Biochemist: The target is a viral protein, the large polyvalent protein-associated domain-containing protein.

Its sequence is: MTYIQEVIATRPADHEFKYMLLSRMKSDCEFFLGYGNRSESRLWAGSVDEQIESMKALFESFETKPEWITMQMIEKYETDMKAE

The starting nanobody is: EVQLVESGGGVVQPGGSLRLSCAASGFIFSDYALYWYRQAAGIERELIASIIFFVNTNYVDSVKGRFTISRDNSENTMYLQMNSLRAEDTGLYYCAAGHLANIPINSVEPDYWGQGTLVTVSS

A model of the two together, with the target as the first chain:
């Protein structure tokens, strides 16, 4: 079981920790693409692939989606973070 | 107020066993990774064991196979079972906690520390 699957499986669908984590992971992506100069060192999940997979899974696990992020934004992060 | 309180330290002969406990309060225990550190005289504090969730444990080589970290989220308590103790295991043992969302999941940067419990292994 992955770390993000443990987070999802051990908490209610709309638990505060899950919102906090997704918000941090969004900030990680912004940092990677900006001042972080594409370094994976701040990414919660440790790599671009793991980060994106984790964000998608976490986003889908909410009954009440946060208003500040969409799946389309996560897919754009994926495209931009995997680009060379 | 966040508190981490270690207990279970004491004096033991080489080859003996001890079980350390760390009782936590003031934070949501399940949202934190937990760690044991030890400090021998004249040496920097050393990470010896970590537990992120129930199954994600790591150990420094010198304690592998002898020490077991575990956690009981229903009791807000972490444990360190120490077997086959050696003189070099003597030191002050600290529990520590770091919020799972504050740092990369595989990094170790504790937010909170206990006061320590003394373990002495002597003949």

Structural biologist: All the structures and binding effects here come from computation, not measurement.

Biochemist: With each chain numbered sequentially, the first design changes binder Asn56, which rests against target Tyr3 from CDR2, to Gly. Is that predicted to be harmful or helpful?

Structural biologist: Very harmful, apparently, so the starting nanobody remains the working design. No reliable bound arrangement emerges. Glycine probably gives up the packing and loosens the loop.

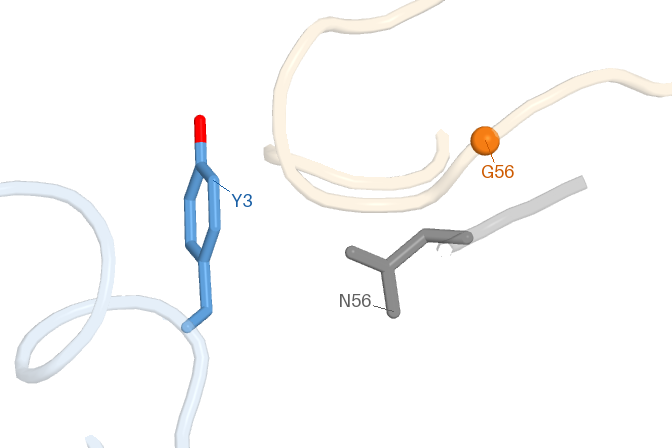
Binder Asn56 to Gly beside target Tyr3, with the old side chain gray, the new residue orange and target residues blue. These views use one predicted model apiece and draw its polar contacts as dashes; the discussion ignores those that don't recur across predictions.

Biochemist: Next, binder Asn56 to Ser comes with Ile105 to Leu in CDR3. Both original residues touch target Tyr3, and Ile105 also lies against target Trp44, their backbones hydrogen-bonded. True or false: predicted binding falls below the working design's.

Structural biologist: True, it falls. Those contacts persist and Ser56 adds a hydrogen bond to target Glu6, but binder Asn106 loses its hydrogen bond to Tyr3. That loss may matter, though this pair alone cannot assign blame.

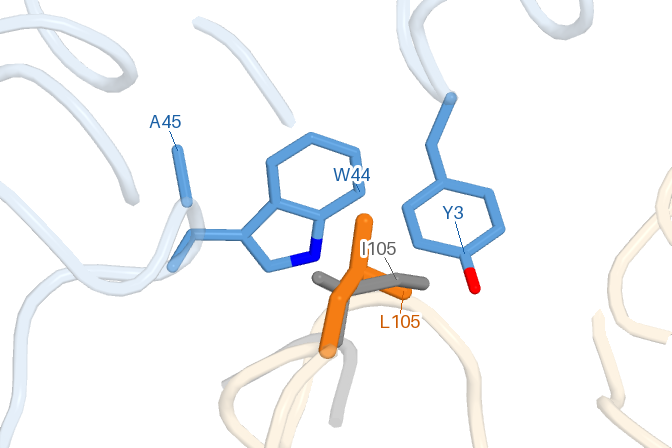
Binder Ile105 to Leu, with target Tyr3, Trp44 and Ala45.

Biochemist: In CDR1, binder Asp31 forms a salt bridge with target Arg11 and touches target Phe17. Does Asp31 to Thr weaken or strengthen the modelled grip?

Structural biologist: It weakens it. Threonine keeps the Phe17 contact, and binder His99 now reaches target Met20, but the salt bridge goes. Leaving Arg11 without a polar partner here is the likely cost.

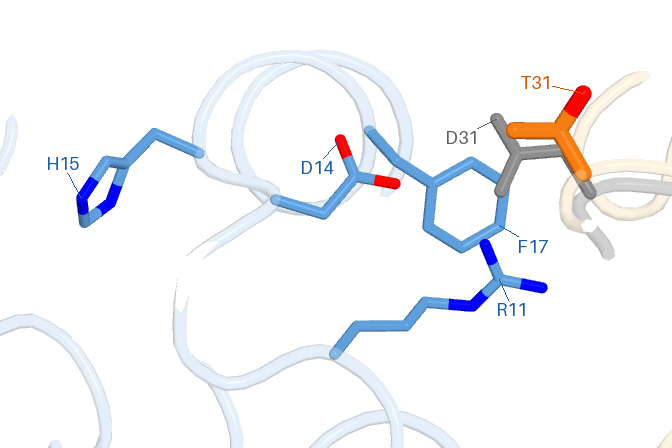
Binder Asp31 to Thr, with target Arg11, Asp14 and Phe17.

Biochemist: Binder Val55, in CDR2, only grazes target Glu6. Does Val55 to Ile make the predicted association less stable?

Structural biologist: No, computed stability is about the same, and valine stays. Isoleucine also just brushes Glu6, so its extra carbon seems to find nothing useful.

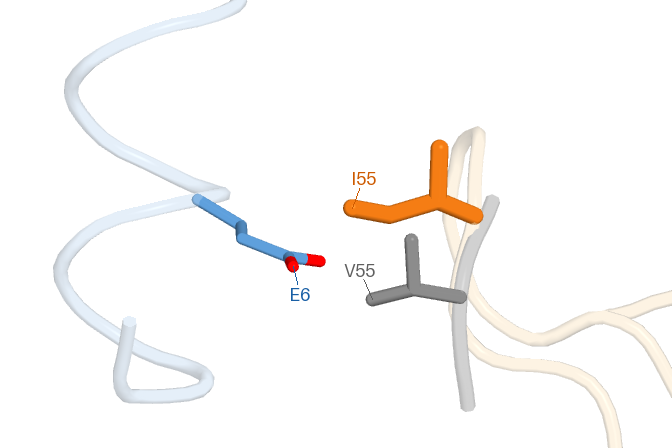
Binder Val55 to Ile, near target Glu6.

Biochemist: Binder His99, in CDR3, leans on target Phe17. Would the nanobody be expected to bind better or worse after His99 to Val?

Structural biologist: Far worse, apparently. The complex is too uncertain to read contacts from. Valine branches right beside the backbone, so one guess is that it distorts the start of CDR3.

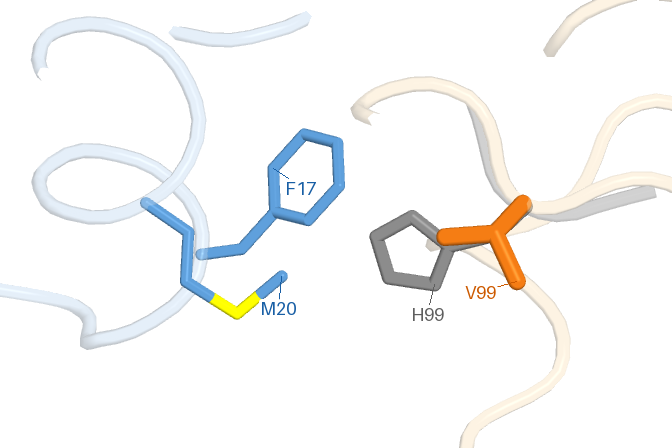
Binder His99 to Val, with target Phe17 and Met20.

Biochemist: Binder Ile103 skims target Arg24 and Trp44, while binder Ile105 sits against target Tyr3 and Trp44. Is combining Ile103 to Val with Ile105 to Leu neutral for predicted binding?

Structural biologist: No, it's detrimental. Both positions keep their contacts, but the hydrogen bond from binder Asn106 to Tyr3 disappears again. Leu105 is the common factor, and its different branching may nudge its neighbour.

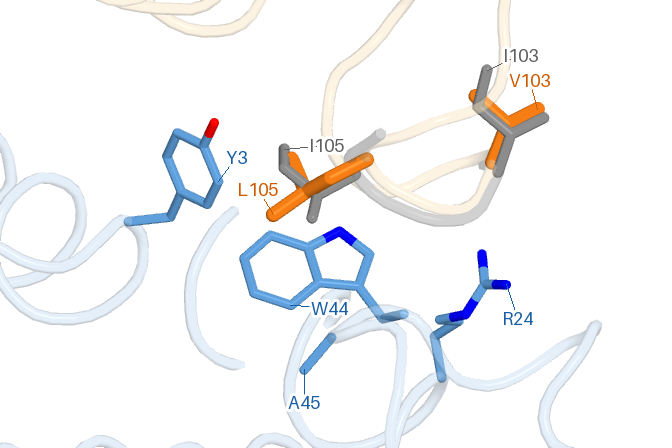
Binder Ile103 to Val and Ile105 to Leu, with target Tyr3, Arg24 and Trp44.

Biochemist: Back to binder Asp31, the partner of target Arg11 and Phe17. Is Asp31 to Asn harmful or helpful in the predictions?

Structural biologist: Neither, apparently, so aspartate stays. Asparagine still touches Phe17 and replaces the salt bridge with a hydrogen bond to Arg11. Set beside threonine, this suggests that a polar link matters more than the charge.

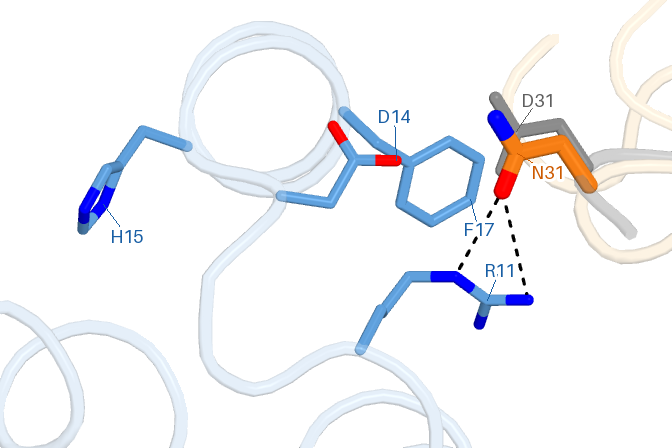
Binder Asp31 to Asn, with target Arg11, Asp14 and Phe17.

Biochemist: Binder Phe53, in CDR2, lies across Tyr3, Glu6 and Val7 on a target helix. True or false: with Phe53 to Asp, modelled binding falls short of the working design's.

Structural biologist: True, by a wide margin, and the nanobody has no convincing placement. A short carboxylate presumably cannot cover that surface as a ring does, and Glu6 may repel it.

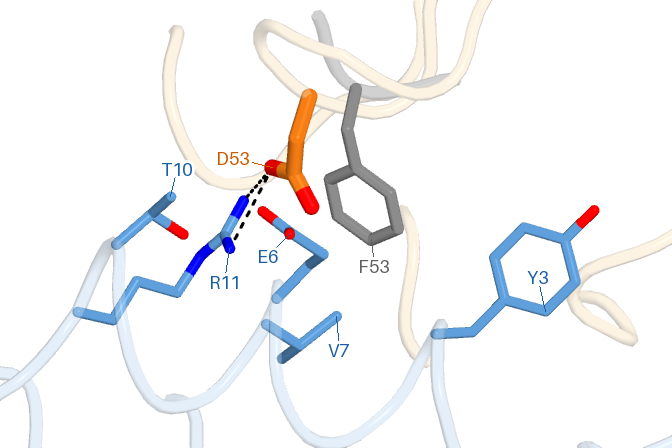
Binder Phe53 to Asp, with target Tyr3, Glu6 and Val7.

Biochemist: Now binder Asn56, against target Tyr3, changes to Ser on its own. Does that weaken or strengthen the predicted grip?

Structural biologist: Neither, it is essentially unchanged, and asparagine stays. Serine keeps the Tyr3 contact and hydrogen-bonds to target Glu6, with no evident net gain. This points to Leu105 as the liability when the two come together.

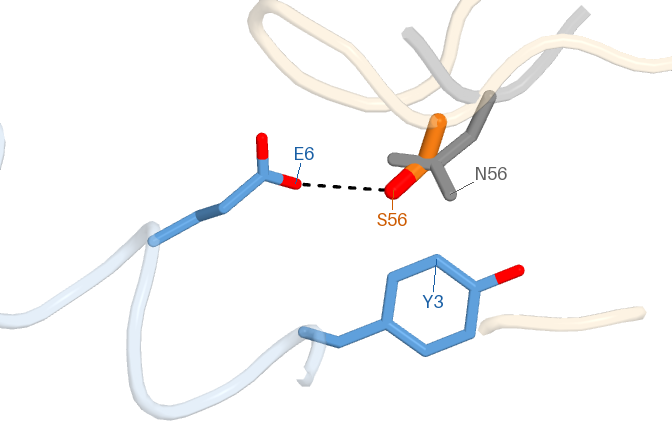
Binder Asn56 to Ser, with target Tyr3 and Glu6.

Biochemist: Binder Asp31 pairs with target Arg11, and binder Pro104, in CDR3, rests on target Arg42. Do Asp31 to Pro and Pro104 to Asn together make the modelled association less stable?

Structural biologist: Yes, much less stable, with no trustworthy structure for the complex. Adding a proline to one loop and removing one from another could reshape either, and the effects cannot be separated.

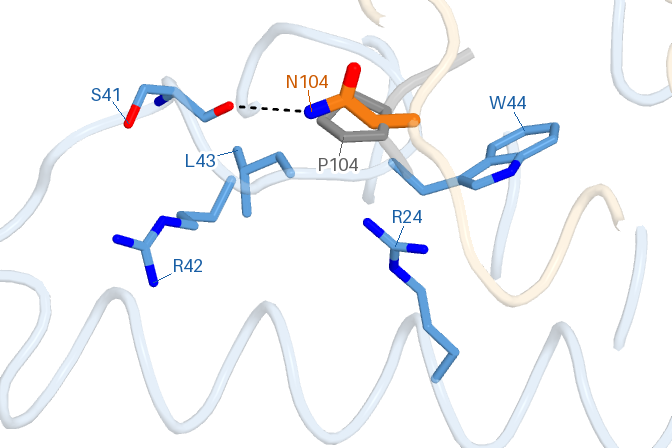
Binder Pro104 to Asn, with target Ser41, Arg42, Leu43 and Trp44.

Biochemist: In CDR3, binder Leu100 touches target Phe17 and makes a backbone hydrogen bond to target Trp44. Binder Ile103 lightly contacts target Arg24 and Trp44. Would predicted binding be better or worse after Leu100 to Ile plus Ile103 to Met?

Structural biologist: Better, and this becomes the working design. The new residues have the same partners, so the contacts don't explain the gain, and neither substitution can take the credit alone.

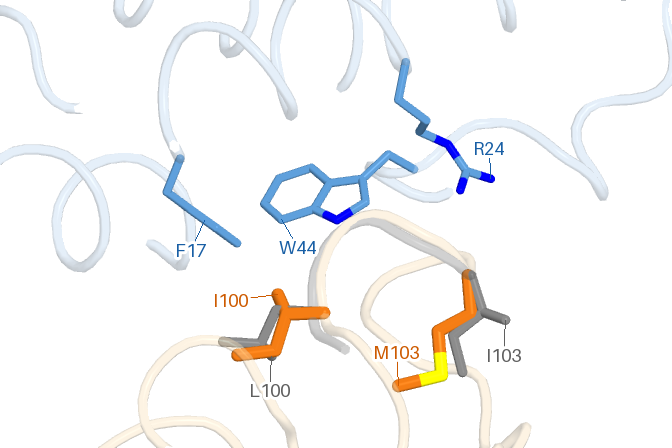
Binder Leu100 to Ile and Ile103 to Met, with target Phe17, Arg24 and Trp44.

Biochemist: On that background come binder Asn56 to Val and Pro104 to Tyr, replacing residues that touch target Tyr3 and Arg42 respectively. Is the pair neutral for computed binding?

Structural biologist: No, it's severely detrimental, and how the proteins would meet becomes unclear. Valine may suit position 56 less than a small polar residue, or CDR3 may need its proline. Either or both could be responsible.

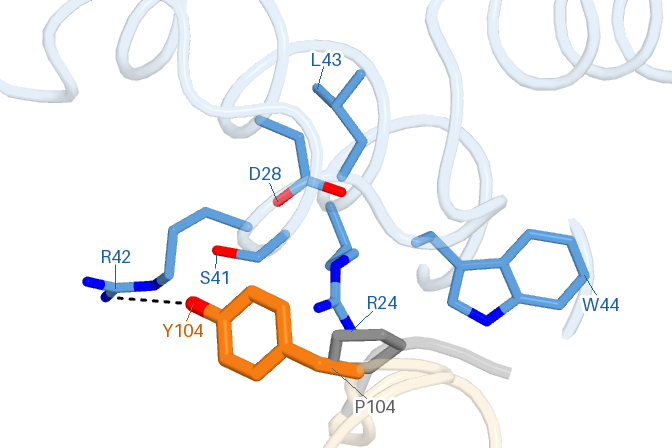
Binder Pro104 to Tyr, with target Arg24, Asp28, Arg42 and Trp44.

Biochemist: Take binder Pro104, against target Arg42, to Ile with nothing else altered. Does the expected grip weaken or strengthen?

Structural biologist: It weakens greatly. Isoleucine still meets Arg42, binder Met103 gains a backbone hydrogen bond to target Arg24, and binder Asp31 comes near the like-charged target Asp14. Those shifts hardly explain so large a drop. More plausibly, proline's ring holds CDR3 in a useful shape.

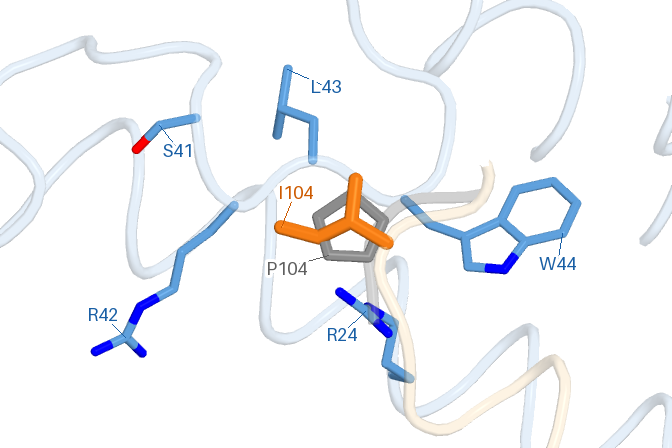
Binder Pro104 to Ile, with target Arg24, Arg42 and Trp44.

Biochemist: In the working design, binder His99 touches target Phe17 and Met20. Is His99 to Gly predicted to harm or help?

Structural biologist: Neither, apparently, and histidine stays. Glycine makes no lasting contact with the target, so histidine's packing looks dispensable. Valine's trouble is therefore more likely its shape, although the two substitutions sit on different backgrounds.

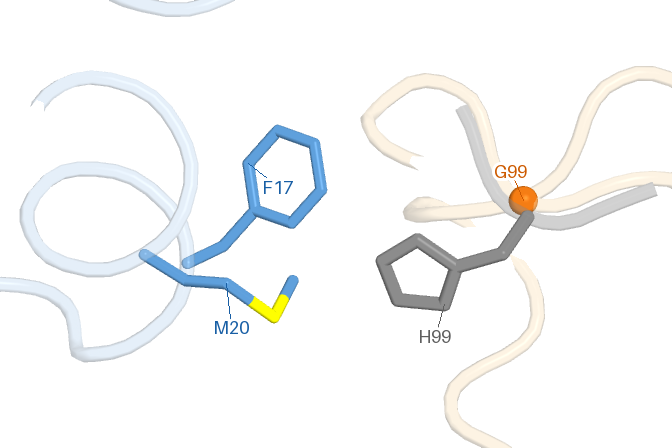
Binder His99 to Gly, with target Phe17 and Met20.

Biochemist: Binder Ala101, in CDR3, contacts target Phe17 and has a backbone hydrogen bond to target Arg24. True or false: with Ala101 to Val, the nanobody is predicted to bind less well.

Structural biologist: False; predicted binding improves, and valine joins the working design. It keeps the hydrogen bond and nestles against target Phe17, Met20, Leu21 and Arg24, probably filling space along that helix that alanine leaves open. Elsewhere, binder Phe53 gains contact with Phe17 as binder His99 loses it, binder Ser30 adds a hydrogen bond to target Arg11, and binder Asp31 approaches target Asp14.

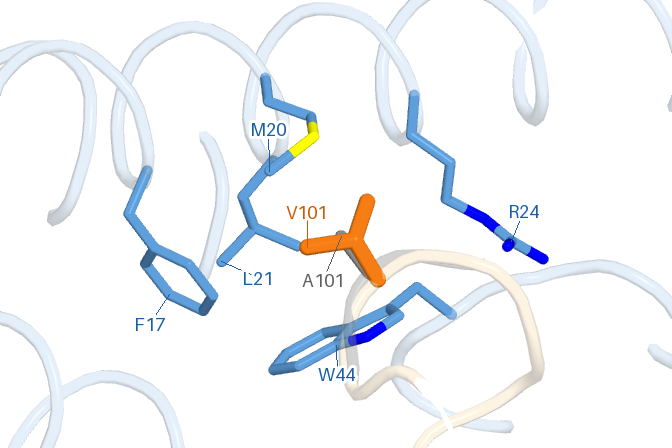
Binder Ala101 to Val, with target Phe17, Met20, Leu21 and Arg24.

Biochemist: Binder Phe54, in CDR2, now lies against target Thr10 and makes a backbone hydrogen bond to target Glu6. Does Phe54 to Arg make the computed association less stable?

Structural biologist: No, it is predicted to become more stable, and arginine is kept. It trades those contacts for a salt bridge with Glu6. Binder Val55 loses a backbone hydrogen bond to Glu6, and the contacts just gained by binder Ser30 and Phe53 disappear. The charge pairing seems to outweigh these losses.

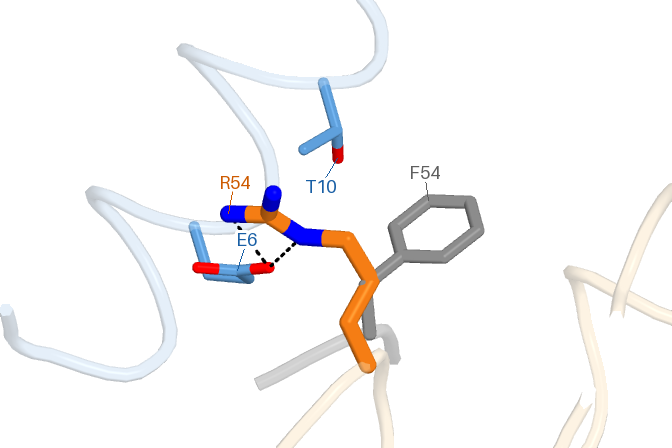
Binder Phe54 to Arg, with target Glu6 and Thr10.

Biochemist: Which design is best overall?

Structural biologist: The one carrying Phe54 to Arg, Leu100 to Ile, Ala101 to Val and Ile103 to Met. It is predicted to bind far better than the starting nanobody, with a confidently modelled interface.

Its sequence is: EVQLVESGGGVVQPGGSLRLSCAASGFIFSDYALYWYRQAAGIERELIASIIFRVNTNYVDSVKGRFTISRDNSENTMYLQMNSLRAEDTGLYYCAAGHIVNMPINSVEPDYWGQGTLVTVSS

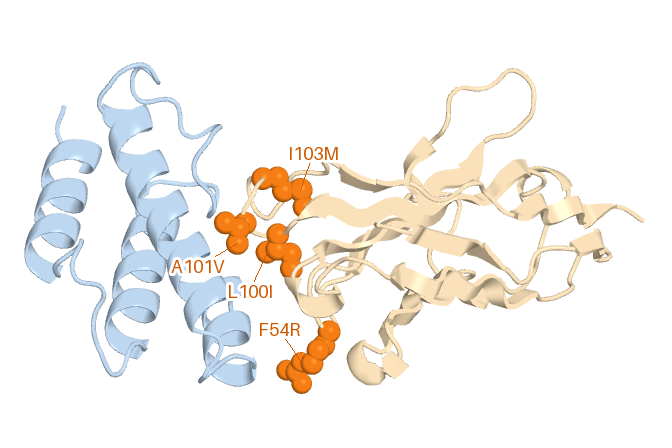
The final complex, with the target pale blue, the binder pale orange and side chains that differ from the start as orange spheres.

Biochemist: So what does this target want from a binder?

Structural biologist: The predictions favor nonpolar cover for its aromatic residues, with polar partners for nearby charges. Target Tyr3 is surrounded by binder Ile52, Phe53, Asn56 and Ile105, and hydrogen-bonded to binder Asn106. There, they favor keeping the ring at binder position 53, a small polar Asn or Ser at 56, and Arg at 54 to meet target Glu6.

Around target Phe17, they favor Val at binder position 101, and Asp or Asn at 31 to engage target Arg11. Binder Ile100 and Met103 are supported only as a pair. Along the target loop, binder Ile100 and Ile105 make backbone hydrogen bonds to target Trp44, while binder Pro104 rests on target Arg42.

On the binder, the predictions argue against Thr at 31, Asp at 53, Gly at 56, Val at 99, replacing Pro104, and probably even the conservative Leu at 105. In CDR3, preserving the loop's shape appears to matter alongside preserving its contacts.